The target is a cell growth regulatory protein from Lactobacillaceae. Its site combines a helical face, where hydrophobic side chains lie among polar and charged ones, with a neighbouring charged patch of loop and strand. The binder is a helical minibinder of 94 residues.

Target sequence: MTNYIPERQDIIWLDFDPSAGSEIEKRRPAVVISHSGYSKLTNLTLVCPITNAQNNRFKRDNYLIPVNDIGDITGFVNPLQVRTYDFKVRRAIKAAEMDDATFFKVLTFVRQIVD

Starting binder sequence: MNRDVRLAKRMLEFAVKSASESKKGEAAEHFKVALFLAKSVEFFLKYKGDLETAKKVREVIEKHKNSKLTKSSAKKIKEEFDPVLDEADKVLSQ

Predicted structure:
């Protein structure tokens, strides 16, 4: 538990508070985008939050990627909310691993932002 | 198994399946993600100091980065990538 290093494709629970402005809030699931090597070196992880579509201000642009239900985790990946967080301070806990097909869509979108 | 190796191999499988169904755009998109992940594998091999394995990964990437994916070419590409990715996995999973 205390030695967890987030890996690409992990679904984690993460504290997003404290936050500001249009940043996501509360404790929510997220999918890990970054390589574990980055996280090991920095204590940071790059994630996209998984949220309820009704609360997402980007709903109109149809960027939300539906997540297949995994236990209690439901909702949509918001790749526009991609951000780094200190996963230890934010109390990251691995909950699941996203399916390959859904993660492909997430990674494809995020690559377009930075590729 | 190293996460990037596993996912890259999976994307190659999807690319082969898509190409066999004549879904050229879908096959190309899966292959682009496979190349991205293979580049990540190469990067971390170099970071870990295994320059010889990293060069093998780079060579297979460069050989195929502009390849068109037909049913037969997708299968051949996967057959060339898989053993190199498996070698990388042995190093990166230590």

Every structure and binding outcome described here comes from prediction, and none has been measured.

At the start, binder helix 1 runs from the target's charged E7, R8, D10 and E97 toward its D100, F103 and F104. Binder helix 2 meets target F104, L107 and R111, passes R8, and reaches H35, G37 and L41. Each design makes substitutions in the best binder so far, called the parent sequence, and is compared with it.

Binder F36, in helix 2, rests against target L107 and R111. What happens when F36T trades its ring for a small polar side chain?

Result: A predicted loss, and the parent sequence stays. The variant has no reliable placement on the target, so we can only infer that the ring provides useful support among these particular neighbours.

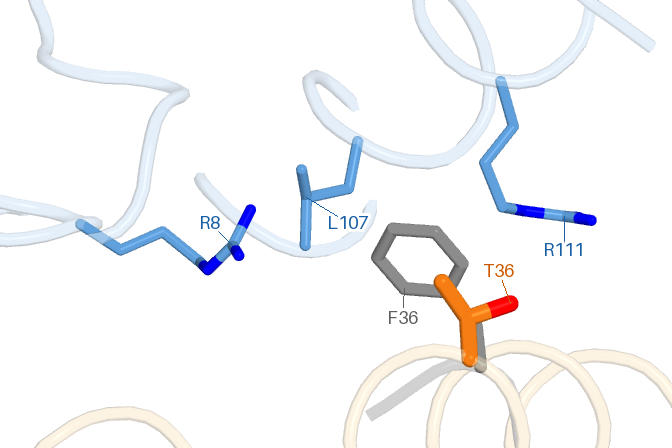
F36T beside target R8, L107 and R111, with the old side chain gray, the new one orange and the target's residues blue. Dashes in these pictures mark polar contacts in a single prediction; some don't hold up in repeat predictions, and the text doesn't count them.

In helix 1, binder F14 lies against target D100. How does F14L, still hydrophobic but no longer aromatic, fare?

Result: It is predicted to impair binding and is dropped. No dependable arrangement of the complex emerges. Leucine may lack the reach or flat surface of the ring.

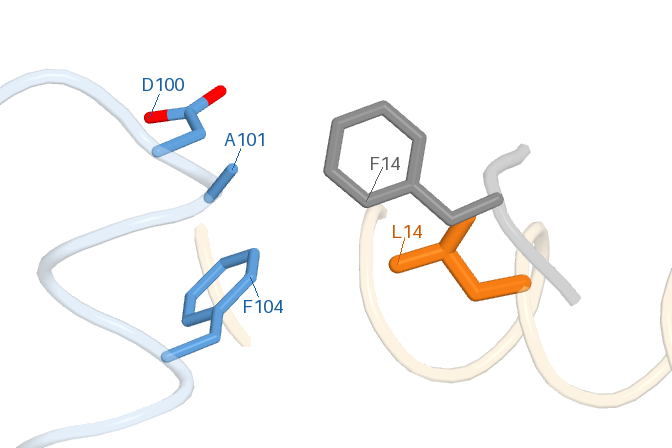
F14L with target D100, A101 and F104.

Binder R3, in helix 1, forms salt bridges with target E7, D10 and E97 and a hydrogen bond to the backbone of target R8. Binder F44, in helix 2, contacts target H35 and G37. What does R3E/F44Y do?

Result: The pair gives a predicted loss and is not kept. The binding mode becomes uncertain. An acid facing an acidic patch is a plausible cause, but its effect cannot be separated from that of the tyrosine.

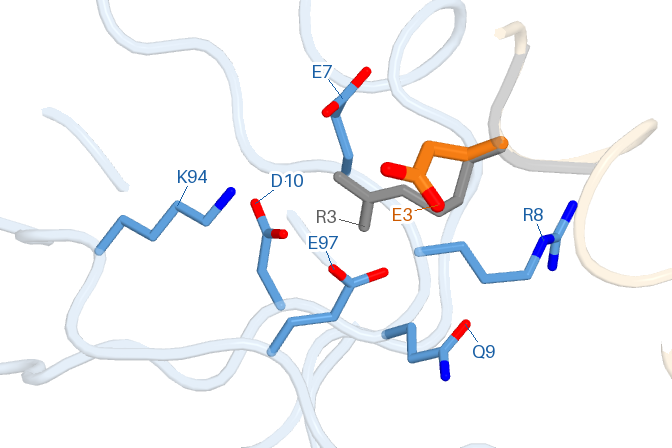
R3E laid onto the earlier design's pose, near target E7, R8, D10, K94 and E97.

Binder E29, in helix 2, only grazes target F104 and T108. What comes of placing a large aromatic side chain there with E29W?

Result: Binding is predicted to suffer, so E29 stays. With no trustworthy pose, there are no new contacts to explain this. Tryptophan might be too bulky here, or the negative charge might be useful.

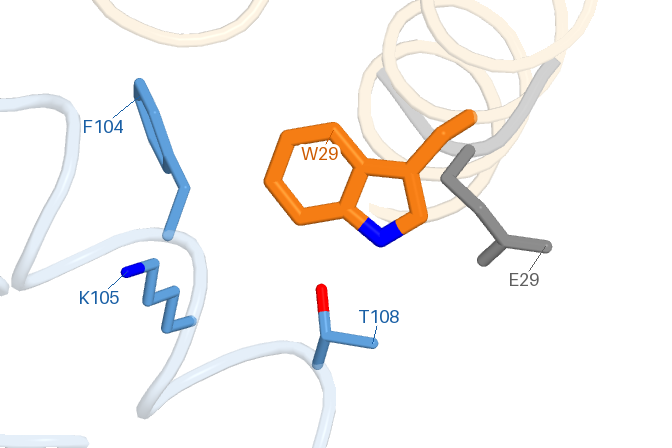
E29W with target F104, K105 and T108.

Binder S40, in helix 2, makes a hydrogen bond to target R8. What if S40A removes the hydroxyl?

Result: This design is a predicted loss, and serine is retained. The binder's position is left in doubt. A plain methyl group may be a poor neighbour for the target's charged arginine.

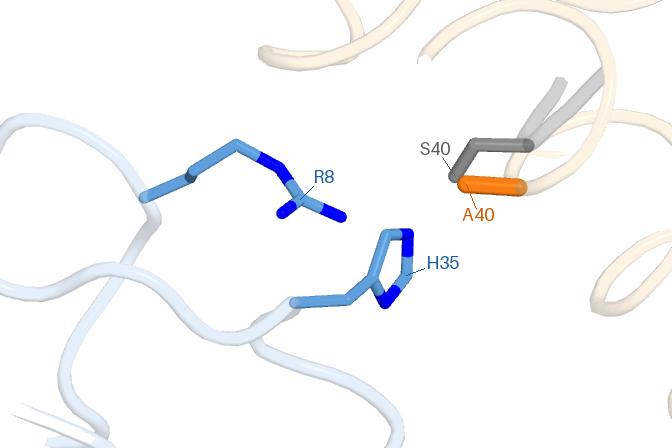
S40A with target R8 and H35.

Binder L7, in helix 1, sits against target D100 and F103, while binder S40 bonds to target R8. How does L7N/S40D, bringing in an amide and an acid, compare?

Result: Together they are predicted to impair binding, and neither is adopted. No convincing pose is found. Aspartate could in principle pair with arginine, but burying polar groups is costly, and either substitution could be responsible.

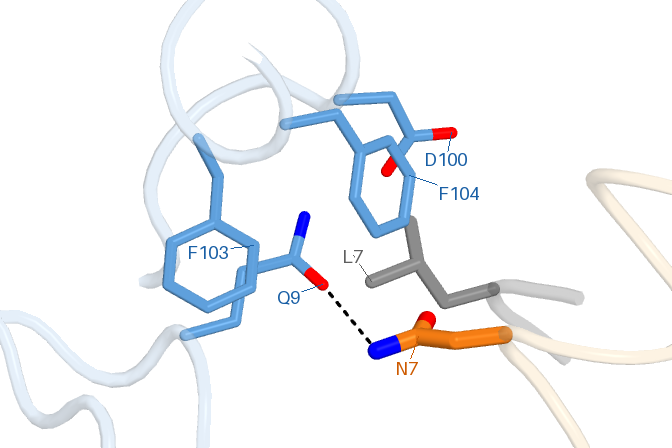
L7N with target Q9, D100, F103 and F104.

Binder V33, in helix 2, makes a hydrophobic contact with target F104. What follows from the polar substitution V33N?

Result: A predicted gain, and this design becomes the parent sequence. N33 hydrogen-bonds to the backbone of target F104 and to T108 and R111, while lying against L107. Elsewhere, binder R6 gains a hydrogen bond to target Q9, and binder L7 and R10 meet target R8 and F104 respectively. The amide can both donate and accept hydrogen bonds, so it probably satisfies polar groups that valine cannot.

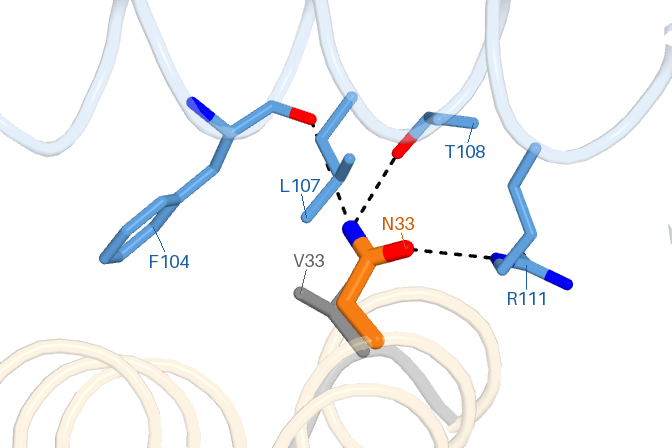
V33N with target F104, L107, T108 and R111.

Binder Y47, in helix 2, just brushes target L41, and binder S93, in helix 4, has no consistent contact with the target. Where does Y47Q/S93T leave us?

Result: The pair is predicted to improve binding, and both substitutions are carried forward. Neither new residue holds a lasting contact in this design, so the contacts do not explain the gain or tell us which substitution matters.

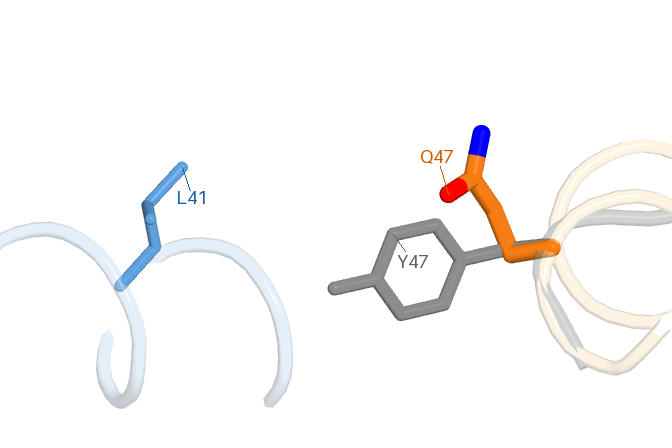
Y47Q with target L41.

In this parent sequence, binder S40 still hydrogen-bonds to target R8. What does S40A do in the new setting?

Result: Again there is a predicted loss, and S40 stays. This time the complex can be read, and A40 makes only glancing contact with target R8. Exchanging a hydrogen-bonding group for a nonpolar one beside that charge may be the cost.

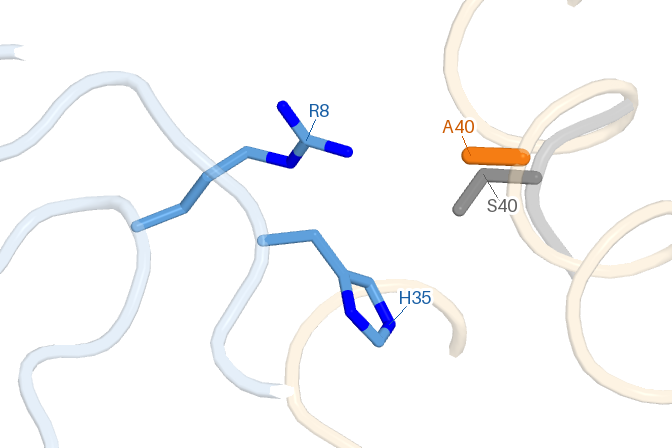
S40A beside target R8 and H35.

Binder R10, in helix 1, lies against target D100 and F104 and forms a salt bridge with that aspartate. How does the uncharged, branched side chain of R10I fare?

Result: It is predicted to impair binding and is set aside. I10 touches the same target residues but cannot make the salt bridge. Binder R6 switches from target E97 to D100, and binder L7 leaves target R8. This suggests that the charge at position 10 contributes something beyond packing.

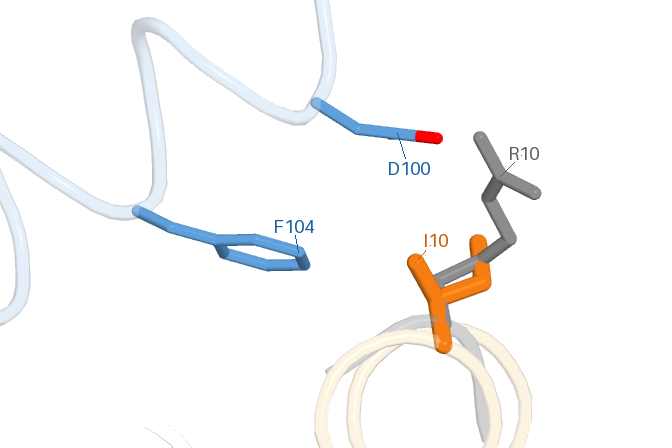
R10I with target D100 and F104.

Next door in helix 1, binder M11 leans on target F104. What is the effect of M11Q, similar in length but more polar?

Result: Predicted binding is essentially unchanged, and the parent sequence keeps methionine. Q11 also contacts target F104, so a flexible side chain of this length may be enough.

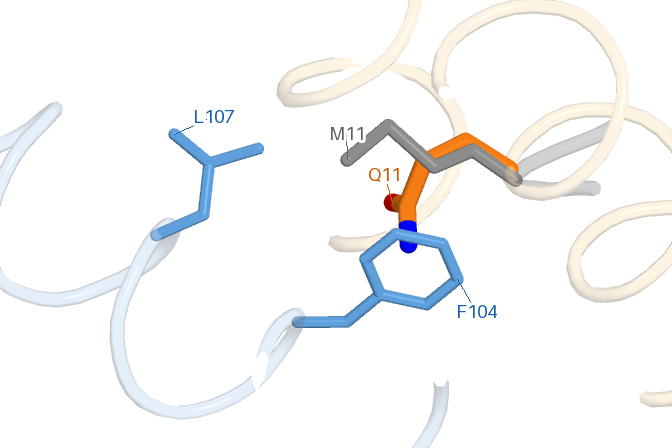
M11Q with target F104 and L107.

Binder F44, in helix 2, covers target H35 and G37. What happens when F44M replaces the rigid ring with a flexible chain?

Result: The substitution brings a predicted gain and joins the parent sequence. M44 keeps the same partners, binder S40 and F43 now reach target H35, and binder R3 settles against target E97. Binder F14 loses target A101, and binder N33 loses its backbone bond to target F104. Methionine may let this part of helix 2 fit more closely.

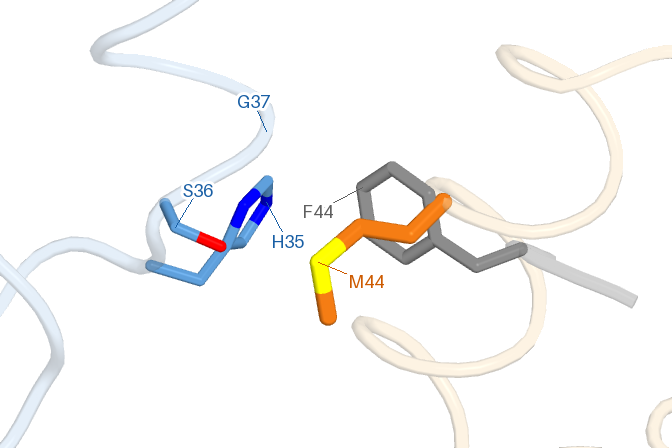
F44M with target H35, S36 and G37.

Binder F36 still rests on target L107 and R111, now in a helix that carries N33, M44 and Q47. What does F36T do here?

Result: This time it is predicted to improve binding, and it is kept. T36 has only faint contact with target R8 and R111. Binder R6 moves from target E97 to D100, and binder K32 approaches the like-charged target R111. Binder S40 loses its bond to target R8, and binder M44 leaves target H35. These shifts do not readily explain a gain. Perhaps the ring is dispensable once N33 engages target L107 and R111, though other positions have changed too.

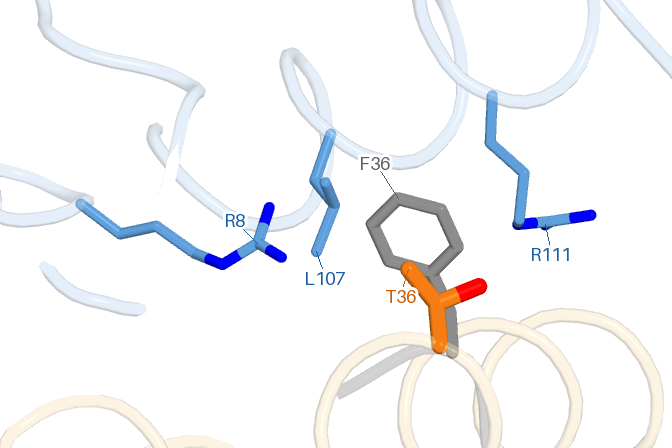
F36T with target R8, L107 and R111.

Back in helix 1, binder R3 pairs with target E7, D10 and E97 and bonds to the backbone of target R8, despite the nearby positive charge of target K94. What about the neutral aromatic of R3Y?

Result: The predicted loss is large, and arginine stays. The binder can no longer be placed with confidence. Since this substitution stands alone, it points to R3 as an anchor, probably through salt bridges that tyrosine cannot form.

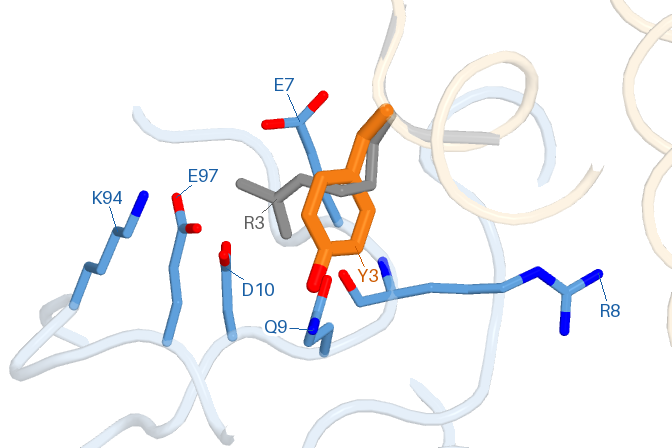
R3Y laid onto the earlier design's pose, near target E7, R8, D10, K94 and E97.

Binder L37, in helix 2, presses against target R8 and L107. What happens when L37A trims it to a methyl group?

Result: A predicted gain makes this the new parent sequence. A37 scarcely reaches target R8, but binder E29 now contacts target T108, and binder N33 recovers its bond to the backbone of target F104. Binder R6 returns from target D100 to E97, while binder L7 loses target F104. Less bulk may allow the neighbouring polar groups to seat better.

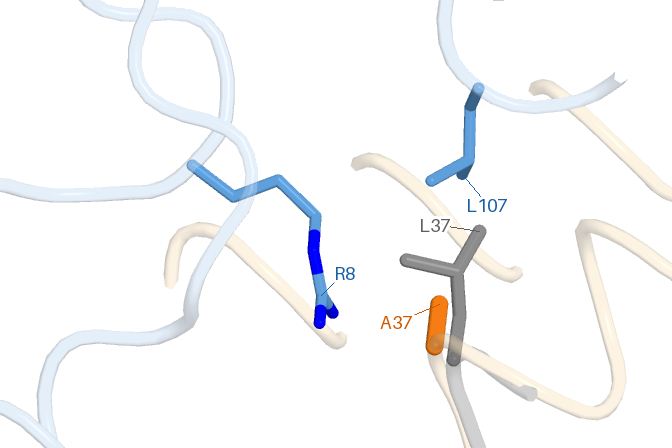
L37A with target R8 and L107.

Binder L7 lies against target R8 and F103. Binder N33 touches target L107 and hydrogen-bonds to target T108, R111 and the F104 backbone. How does L7M/N33H, with a substitution in each contacting helix, fare?

Result: It is predicted to impair binding severely and is discarded. M7 keeps leucine's partners. H33 retains the bonds to target T108 and the F104 backbone and adds packing, but lacks the bond to R111. Binder R3 packs less on target E97, and binder R6 and E29 lose their contacts with target Q9 and T108 respectively. The larger ring may disturb the polar network, although methionine could share the blame.

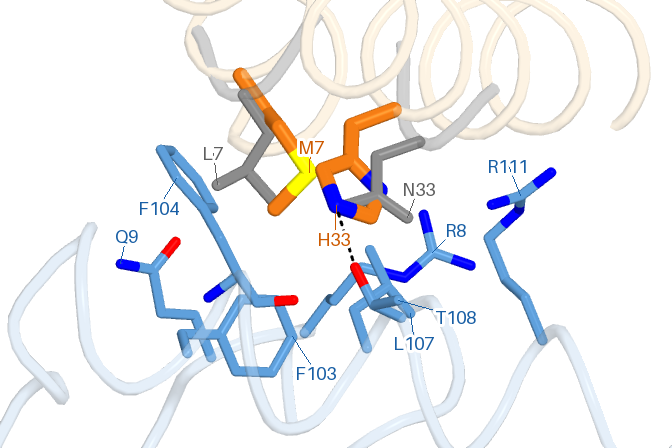
L7M/N33H with target R8, F103, F104, L107, T108 and R111.

In the current parent sequence, binder S40 again hydrogen-bonds to target R8 and also touches H35. What if S40G removes the side chain altogether?

Result: Predicted binding holds about level, and serine remains. G40 only skims target R8 and H35, and binder R3 loses its packing against target E97. The serine's hydrogen bond thus seems dispensable here. Alanine's losses may reflect an awkward methyl group or the different parent sequences.

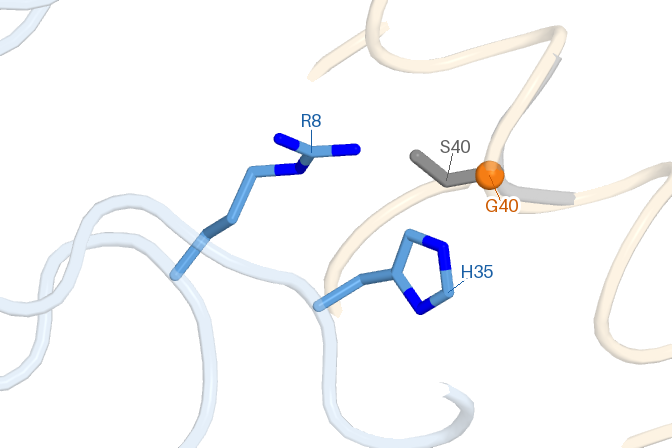
S40G with target R8 and H35.

The best design overall carries V33N/F36T/L37A/F44M/Y47Q/S93T. It shows a large predicted gain over the start, and its interface is modelled with confidence.

Final binder sequence: MNRDVRLAKRMLEFAVKSASESKKGEAAEHFKNALTAAKSVEFMLKQKGDLETAKKVREVIEKHKNSKLTKSSAKKIKEEFDPVLDEADKVLTQ

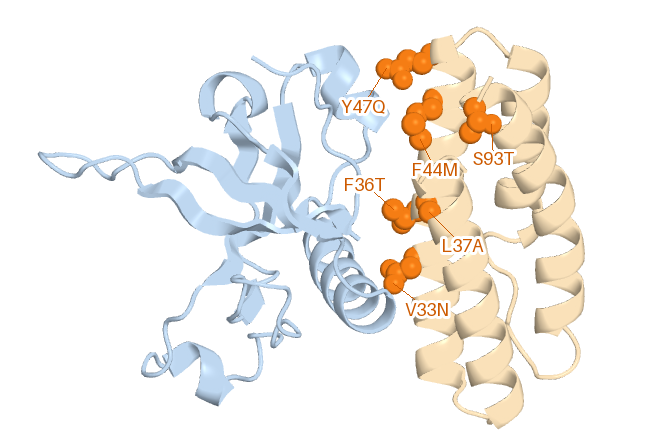
The whole final complex, with the target pale blue, the binder pale orange and the side chains that differ from the start as orange spheres.

What, then, does this target want from a binder? On helix 1, the predictions favor positive charge facing the target's acids: arginine at position 3 for E7, D10 and E97, and at position 10 for D100. Binder D4 and R6 add salt bridges to target R8 and E97, though neither is tested by substitution. Binder L7, M11 and F14 cover target F103 and F104, with glutamine tolerated at 11 and phenylalanine preferred to leucine at 14.

On helix 2, the predictions favor asparagine at 33, a compact hydrogen-bonding partner for target T108, R111 and the F104 backbone. Binder E29 supports it by pairing with target R111 in the final complex. Small side chains suit 36 and 37, although threonine at 36 helps only in the later background. Serine or glycine serves at 40, and methionine is preferred to phenylalanine at 44. Binder F43 covers target H35 and G37, and binder Q47 ends up bonded to the backbone of that glycine.

The predictions argue against giving up the arginines at 3 and 10, placing tryptophan at 29, or using alanine at 40. They also disfavor L7N/S40D and L7M/N33H, though only as pairs. Because F36T goes from a predicted loss to a predicted gain, each of these preferences is best read together with the sequence around it.